A nanobody against a Photobacterium WYL domain protein

The surface covered by the starting nanobody on this Photobacterium WYL domain-containing protein included a strand, several basic loop residues and a patch containing tryptophan and proline. All structures and binding outcomes described here came from calculation, and none was measured in an assay.

Target sequence: MYQDNFIDAIQHKKKIRLTFIAKENGTETTKICAPIDFGPKRISENQCNRYHLWDFDSDPRHHILSVLPERIVKMEVLTEKFSPEDFVAWPTNWFVKRDWGKYS

Starting nanobody: EVQLQASGGGLVQAGGSLRLSCAASGSVSGLYDMAWYRQSPGKERELVAKSLDGTTSYADSVKGRFTISNDAAKNTVDLQMNSLKPEDTAVYYCNALVDYYDDDDDTSSPVWGQGTQVTVSS

Computed backbone of the complex, before any changes:
Amino acid sequence: MYQDNFIDAIQHKKKIRLTFIAKENGTETTKICAPIDFGPKRISENQCNRYHLWDFDSDPRHHILSVLPERIVKMEVLTEKFSPEDFVAWPTNWFVKRDWGKYS
Amino acid sequence: EVQLQASGGGLVQAGGSLRLSCAASGSVSGLYDMAWYRQSPGKERELVAKSLDGTTSYADSVKGRFTISNDAAKNTVDLQMNSLKPEDTAVYYCNALVDYYDDDDDTSSPVWGQGTQVTVSS
């Protein structure tokens, strides 16, 4: 159960080290990300809630990672912070409320 | 690599109409959280219209004149602009979150189109 810690990290702009089972190949993958939202993926027929994160080290097609809770192996909230202005460049419509200034 | 291609700009008289179109090139499974922005010289880029999960909204300056629509089968988003005014002169940009076939449940990314110039003469 990671939801409360994830939402707290959104509020306090803390990075997350996320270990999860990748759907594509079934392998365990670890990434340093910014937590950005929790809720369904809007385009998906599967409306189950997902953890949405910005992957800082991705290629241009894979910036937003949307992970089902059952695929999470481990979630570690880090002390390192992020700045939303470094990556938020689209109209936001967040499920989770936050005070990110003009990026809320 | 997916690109968004914006087209339909041009020169039009005040009171006229234009239809902008933005299409994804490449292998994508869908577009969502679609938007049109515009930028006039010396100003910051501003949101003009957005379509999020079937709900549309518009900047006050274009309400009633502009309509955003999408065709999911073609992976396109359009902006119909009616009753154009000189102050609508700008470069128009489309933006969307793109979902790719080869990683269709786990990742997406924001993508910007190249701008298309709209010039409204009096």

Residues are numbered sequentially along each chain, without an antibody numbering scheme. The binder's long CDR3 loop paired with the target strand at I64 and S66 and reached target K41, R61, W54 and W90, while CDR1 and CDR2 met target I43, P91 and N93. Each design was compared with the reference, the best design up to that point. Mutated residues always belong to the binder, and the partners they touch belong to the target.

1. The first design combined Y32F in CDR1 with D103E and D104G in CDR3. Y32 had rested on target I43, D103 had hydrogen-bonded to H62, and D104 had grazed K23. Predicted binding was greatly reduced. No reliable binding mode emerged, so the loss could not be traced to any one mutation.

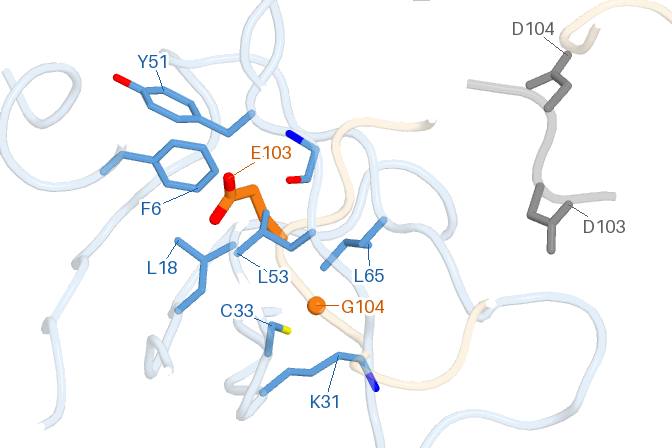
D103E and D104G overlaid on the reference pose near target Y51, H52 and L65, with old side chains gray, new ones orange and target residues blue. Each close-up shows one of several predicted models, with close polar atoms joined by dashes; only those that persist from model to model count as bonds in the text.

2. L52I altered a CDR2 leucine that touched target N93, and P110K replaced a CDR3 proline lying against W54 and W90. The calculation strongly disfavored the pair and could not place the binder with confidence. A flexible, charged lysine was probably a poor substitute for a compact ring between tryptophans, although L52I may have contributed.

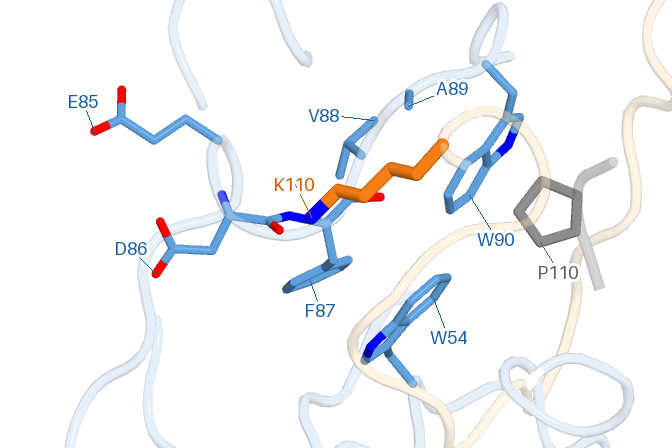
P110K overlaid on the reference pose beside target W54, F87 and W90.

3. Two CDR3 mutations followed, L97T and D106E. L97 had packed against target W90, and D106 had paired its backbone with S66. The design ranked worse. E106 kept that pairing and added a hydrogen bond to the backbone of K23, but T97 found no steady partner. The lost hydrophobic contact may have outweighed the new bond.

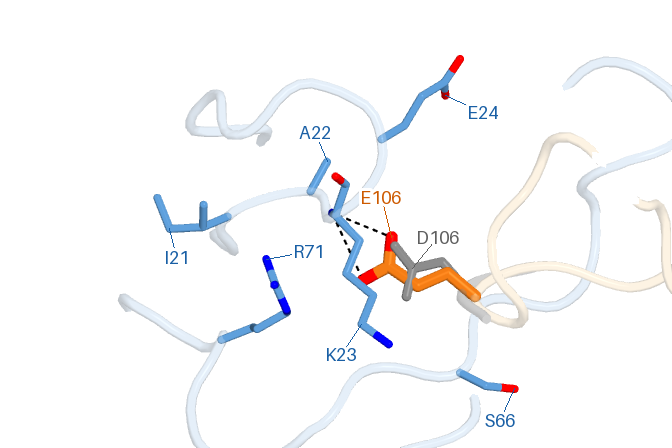
D106E with target K23, E24 and S66.

4. Y100Q, D105V and T107I all fell in CDR3, where Y100 had leaned on target R61, D105 had brushed K23 and T107 had touched H62. The result was a predicted gain, and this design became the reference. The pose shifted: V105 settled against target F20, V67 and R71, I107 met H63, and Q100 had no lasting contact. Binder D102 switched its salt bridge from target R61 to K41, and binder E1 took up R61. Covering a largely nonpolar patch with valine was a plausible benefit, but no mutation was tested alone.

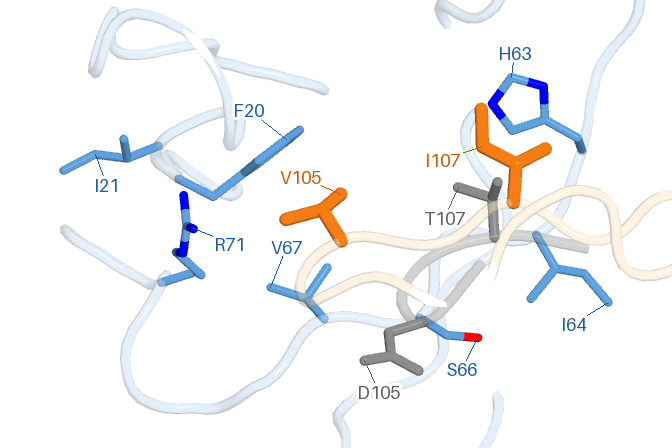
D105V and T107I near target F20, H63, V67 and R71, with the old binder overlaid on the new pose.

5. In CDR2, L52P and D53E changed a leucine that now lay on target P91 and N93 and an aspartate that formed a salt bridge with R42. Together they were predicted to be harmful. E53 preserved the bridge, whereas P52 touched only N93, suggesting that the lost contact with P91 mattered.

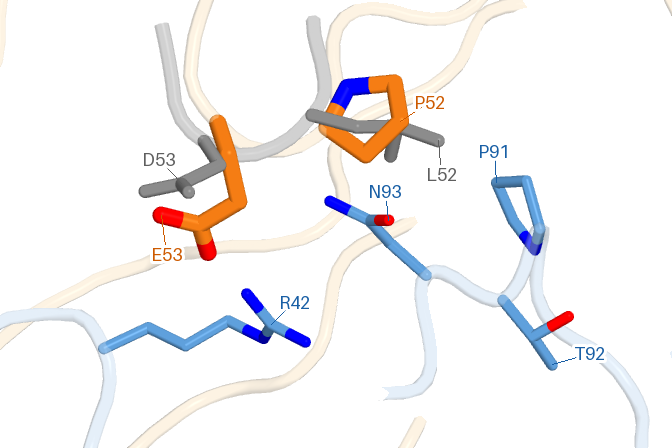
L52P and D53E with target R42, P91 and N93.

6. Y32I was paired with I107F. Y32 had covered target R42 and I43, and I107 had sat against H63. This design ranked far worse. I32 retained only I43, F107 moved to L65, and the binder's salt bridges to target R61 and K41 disappeared. The changes in side-chain size may have unsettled the fit at both sites.

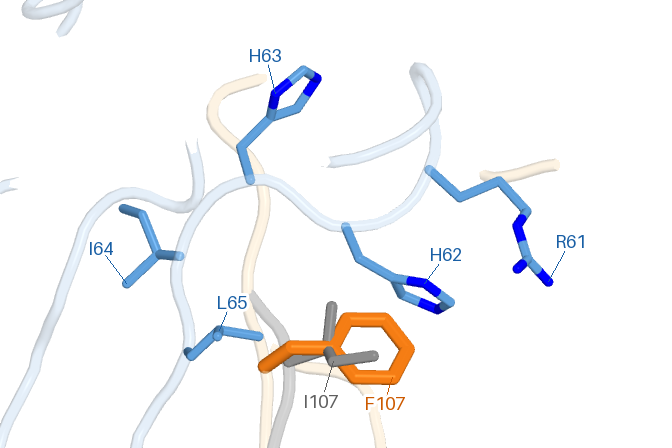
I107F with target H62, H63 and L65.

7. The next design carried A35D, D102L and D103P. A35 in CDR1 had touched target P91, D102 had bridged to K41, and the backbone of D103 had hydrogen-bonded to R50. A large predicted loss followed, with no dependable pose. Possible causes included a charge pressed against P91, a missing salt bridge and a loop constrained by proline.

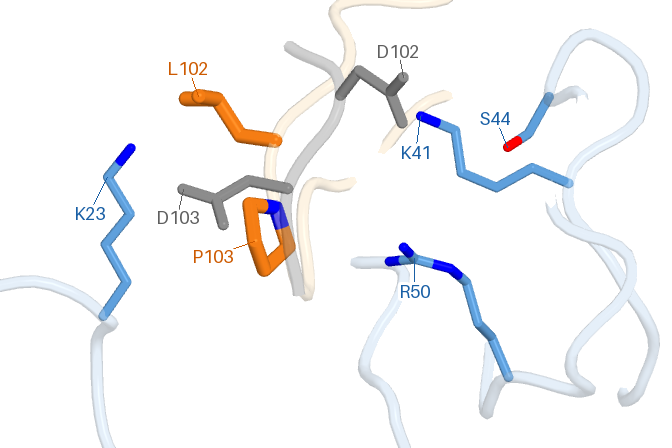
D102L and D103P overlaid on the reference pose near target K23, K41 and R50.

8. D103Y and V105I enlarged two CDR3 residues, the first of which had bonded to target R50 through its backbone while the second packed on F20, V67 and R71. The calculation disfavored them. Y103 only skimmed K23, I105 moved to A22, and binder D104 lost its backbone bonds to target R50 and L68. The extra bulk may have displaced the loop.

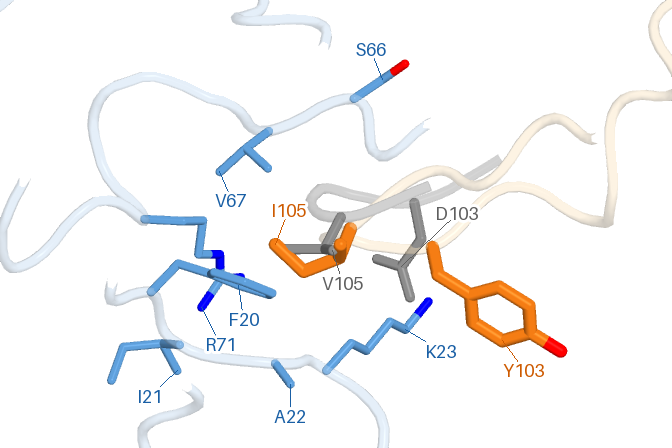
D103Y and V105I with target F20, A22, K23 and V67.

9. L52I was tried again, now with I107E and S108D. L52 had contacted target P91 and N93, I107 had contacted H63, and S108 had paired its backbone with I64. Predicted binding fell sharply, and the binder's placement became uncertain. Two new carboxylates along the paired strand may have been costly to shield from water.

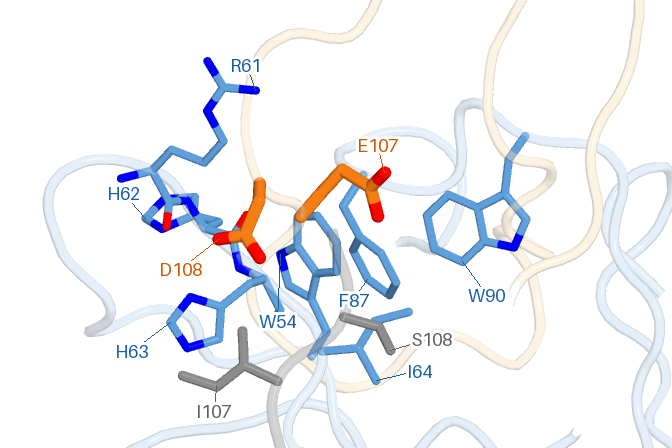
I107E and S108D overlaid on the reference pose near target W54, H63 and I64.

10. V105T added a hydroxyl to the residue facing target F20, V67 and R71, and I107V shortened the one facing H63. The design ranked worse. V107 still reached H63, but T105 left its patch and made only glancing contacts, while the binder's salt bridges to target R61 and K41 were lost. Because threonine resembles valine in shape, the result suggested a preference for a nonpolar residue at 105, although I107V was not excluded as the cause.

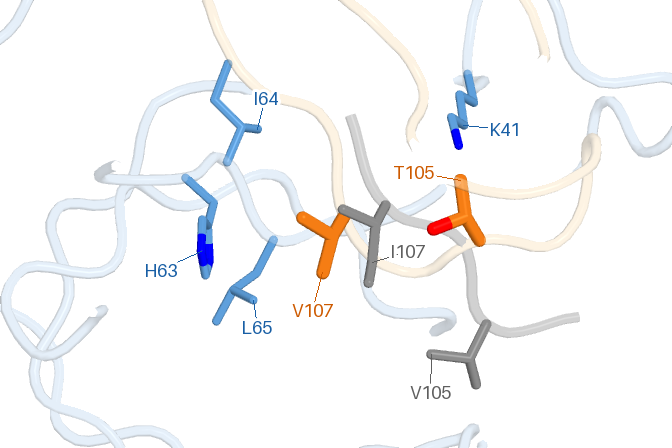
V105T and I107V near target K41, H63 and L65, with the old binder overlaid on the new pose.

11. The single mutation D33N changed a CDR1 aspartate that had made only faint contact with target P91 and N93. It was predicted to be helpful and was carried into the reference. N33 hydrogen-bonded to N93 and to the backbone of P91. An amide can donate a hydrogen bond to a backbone carbonyl, whereas a carboxylate cannot, which probably explained the gain. Elsewhere, binder D106 gained a salt bridge to target R50, and binder D102 lost its bridge to K41.

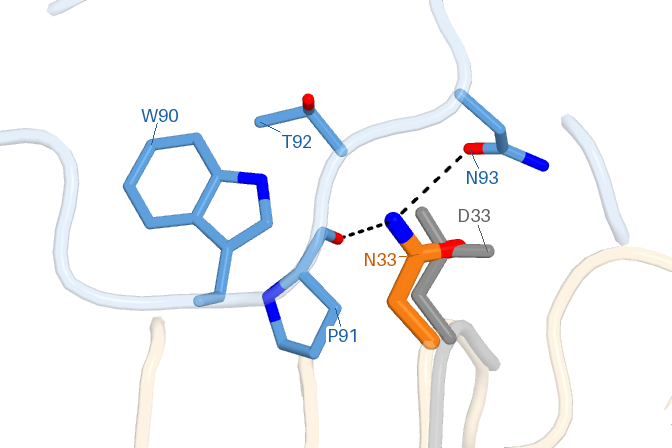
D33N with target P91, T92 and N93.

12. D99L and D104T removed two CDR3 charges. D99 had bridged to target K41 and touched I43, and D104 had rested against K23. Predicted binding was improved, and both mutations entered the reference. L99 gave up the bridge but kept I43, a natural partner for leucine. T104 hydrogen-bonded to the backbone of I21 and A22 and packed against K23, E24 and R71. A small neutral residue may have fitted this loop better than an acid close to E24, but the two contributions could not be separated.

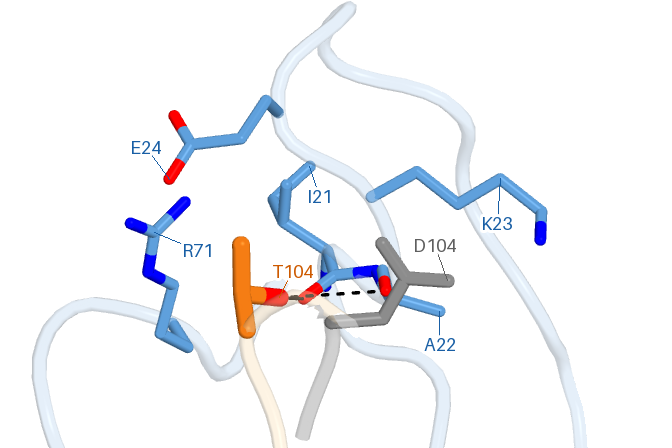
D104T with target I21, A22, K23, E24 and R71.

13. L52K and P110Y replaced the leucine on target P91 and N93 and the proline on W54 and W90. The pair was predicted to be very harmful, and no convincing complex was obtained. Either the new charge or the larger ring could have disrupted the nonpolar packing.

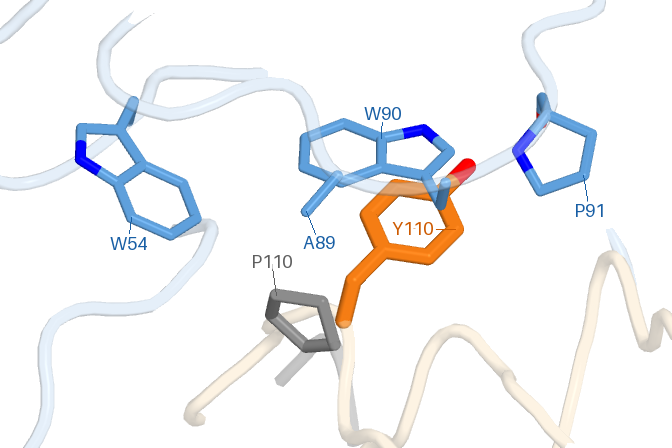
P110Y overlaid on the reference pose beside target W54, W90 and P91.

14. I107H and S109N altered neighbors of the strand pairing. I107 had lain on target H63, while S109 had lightly touched R61 and H63. The outcome was a predicted loss. H107 turned to H62 and L65, and N109 packed on R61. Neither retained H63, which may have been the better partner.

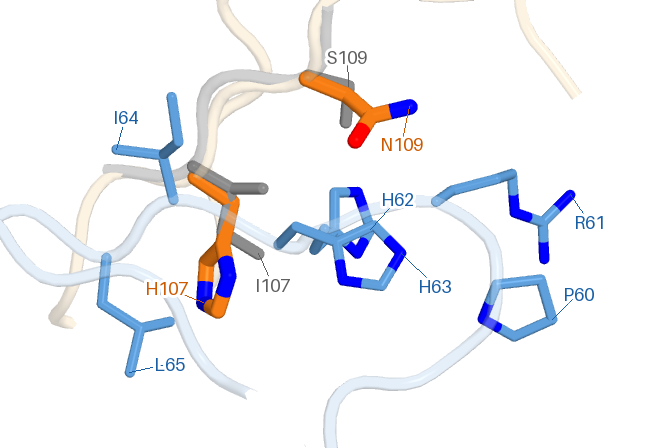
I107H and S109N with target R61, H62, H63 and L65.

15. P110Y was then made alone, at the proline resting on target W54 and W90. It ranked far worse and gave no trustworthy pose, so this mutation was sufficient for a large loss without L52K. Together with the lysine design, it suggested that the site needed proline's compact shape or its rigid backbone.

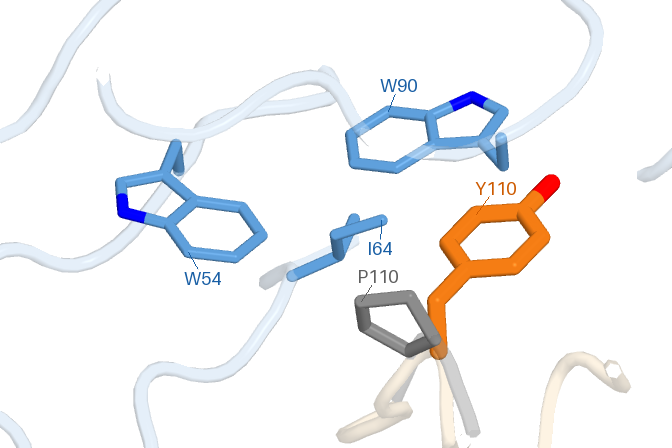
P110Y with target W54, I64 and W90.

16. D106L, S108T and S109T ran along the paired segment. D106 had bridged to target K41 and R50 and bonded to the backbone of S66, S108 had paired with and packed on I64, and S109 had grazed R61 and H63. The design was heavily disfavored by the calculation, which left its position unresolved. Removing both salt bridges was a likely cost, and the added methyl groups may have crowded the strand.

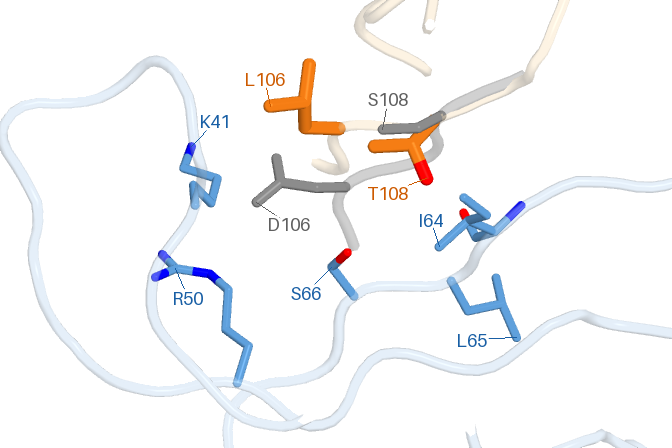
D106L and S108T overlaid on the reference pose near target K41, R50, I64 and S66.

17. D103G and V105R changed an aspartate that touched target K23, close to the like-charged E24, and the valine on F20. Predicted binding was much reduced, with no well-defined pose. Any relief of repulsion may have been outweighed by a looser loop or by a long, charged side chain at the nonpolar patch.

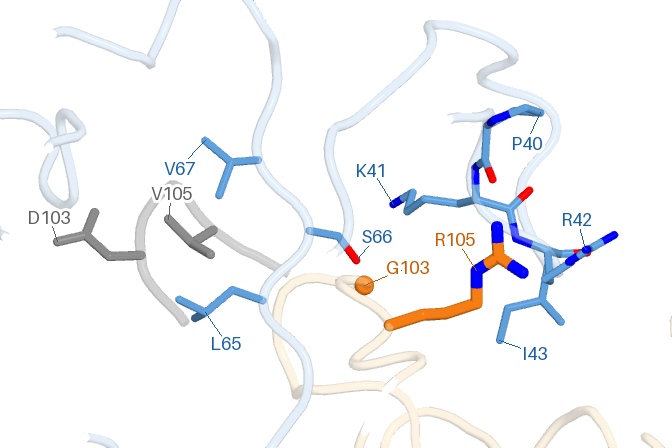
D103G and V105R overlaid on the reference pose near target K41, S66 and V67.

18. D53Y was combined with N95D and S108N. D53 had bridged to target R42, N95 in CDR3 had barely reached A89, W90 and P91, and S108 had paired with I64. This design ranked far worse and could not be positioned reliably. A lost salt bridge, a charge beside W90 or crowding at the strand could each have been responsible.

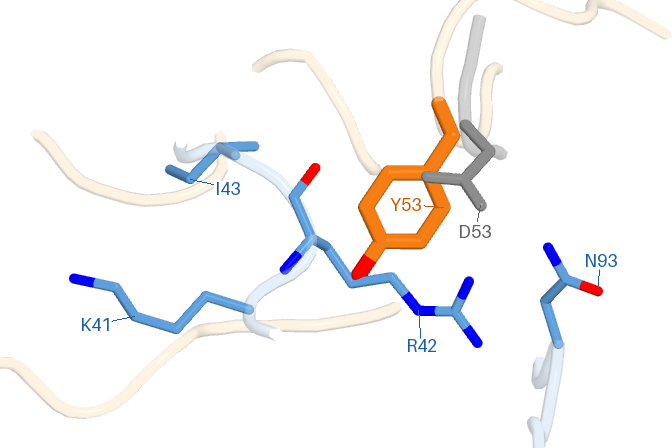
D53Y overlaid on the reference pose near target K41, R42 and I43.

Design 12 was the best overall. It carried D33N, D99L, Y100Q, D104T, D105V and T107I, had a confidently modelled interface, and was predicted to bind far better than the starting nanobody.

Final nanobody: EVQLQASGGGLVQAGGSLRLSCAASGSVSGLYNMAWYRQSPGKERELVAKSLDGTTSYADSVKGRFTISNDAAKNTVDLQMNSLKPEDTAVYYCNALVLQYDDTVDISSPVWGQGTQVTVSS

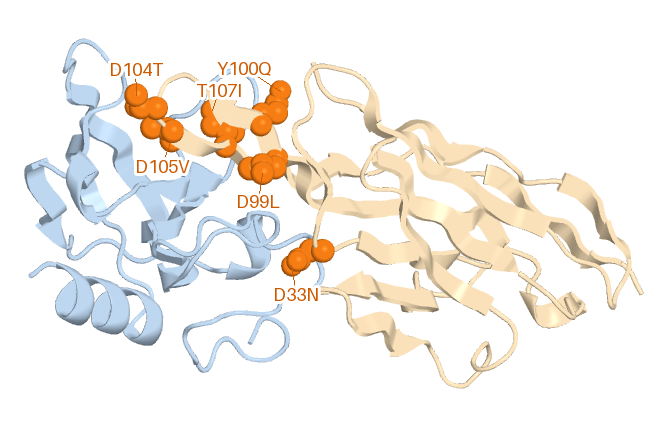
The final complex, with the target pale blue, the binder pale orange and the mutated side chains as orange spheres.

The predictions favored a CDR3 that paired its backbone with target I64 and S66 and placed a proline at binder position 110 against W54 and W90. Around this core they favored nonpolar binder residues: valine at 105 for target F20, isoleucine at 107 for H63, leucine at 97 for W90 and I64, leucine at 99 for I43, and leucine at 52 and alanine at 35 for P91. Binder Y32 covered target R42 and I43. Neutral hydrogen-bonding side chains suited the exposed target backbone, with asparagine at 33 for P91 and threonine at 104 for I21 and A22. Acids were retained where they met basic partners, notably binder D53 at target R42 and binder D106 at K41 and R50.

The calculations argued against replacing binder P110, putting charge on the nonpolar patches, and enlarging the residues at 105, 107 and 108. Only D33N and P110Y were tested singly, so the other preferences remained inferences from combined mutations.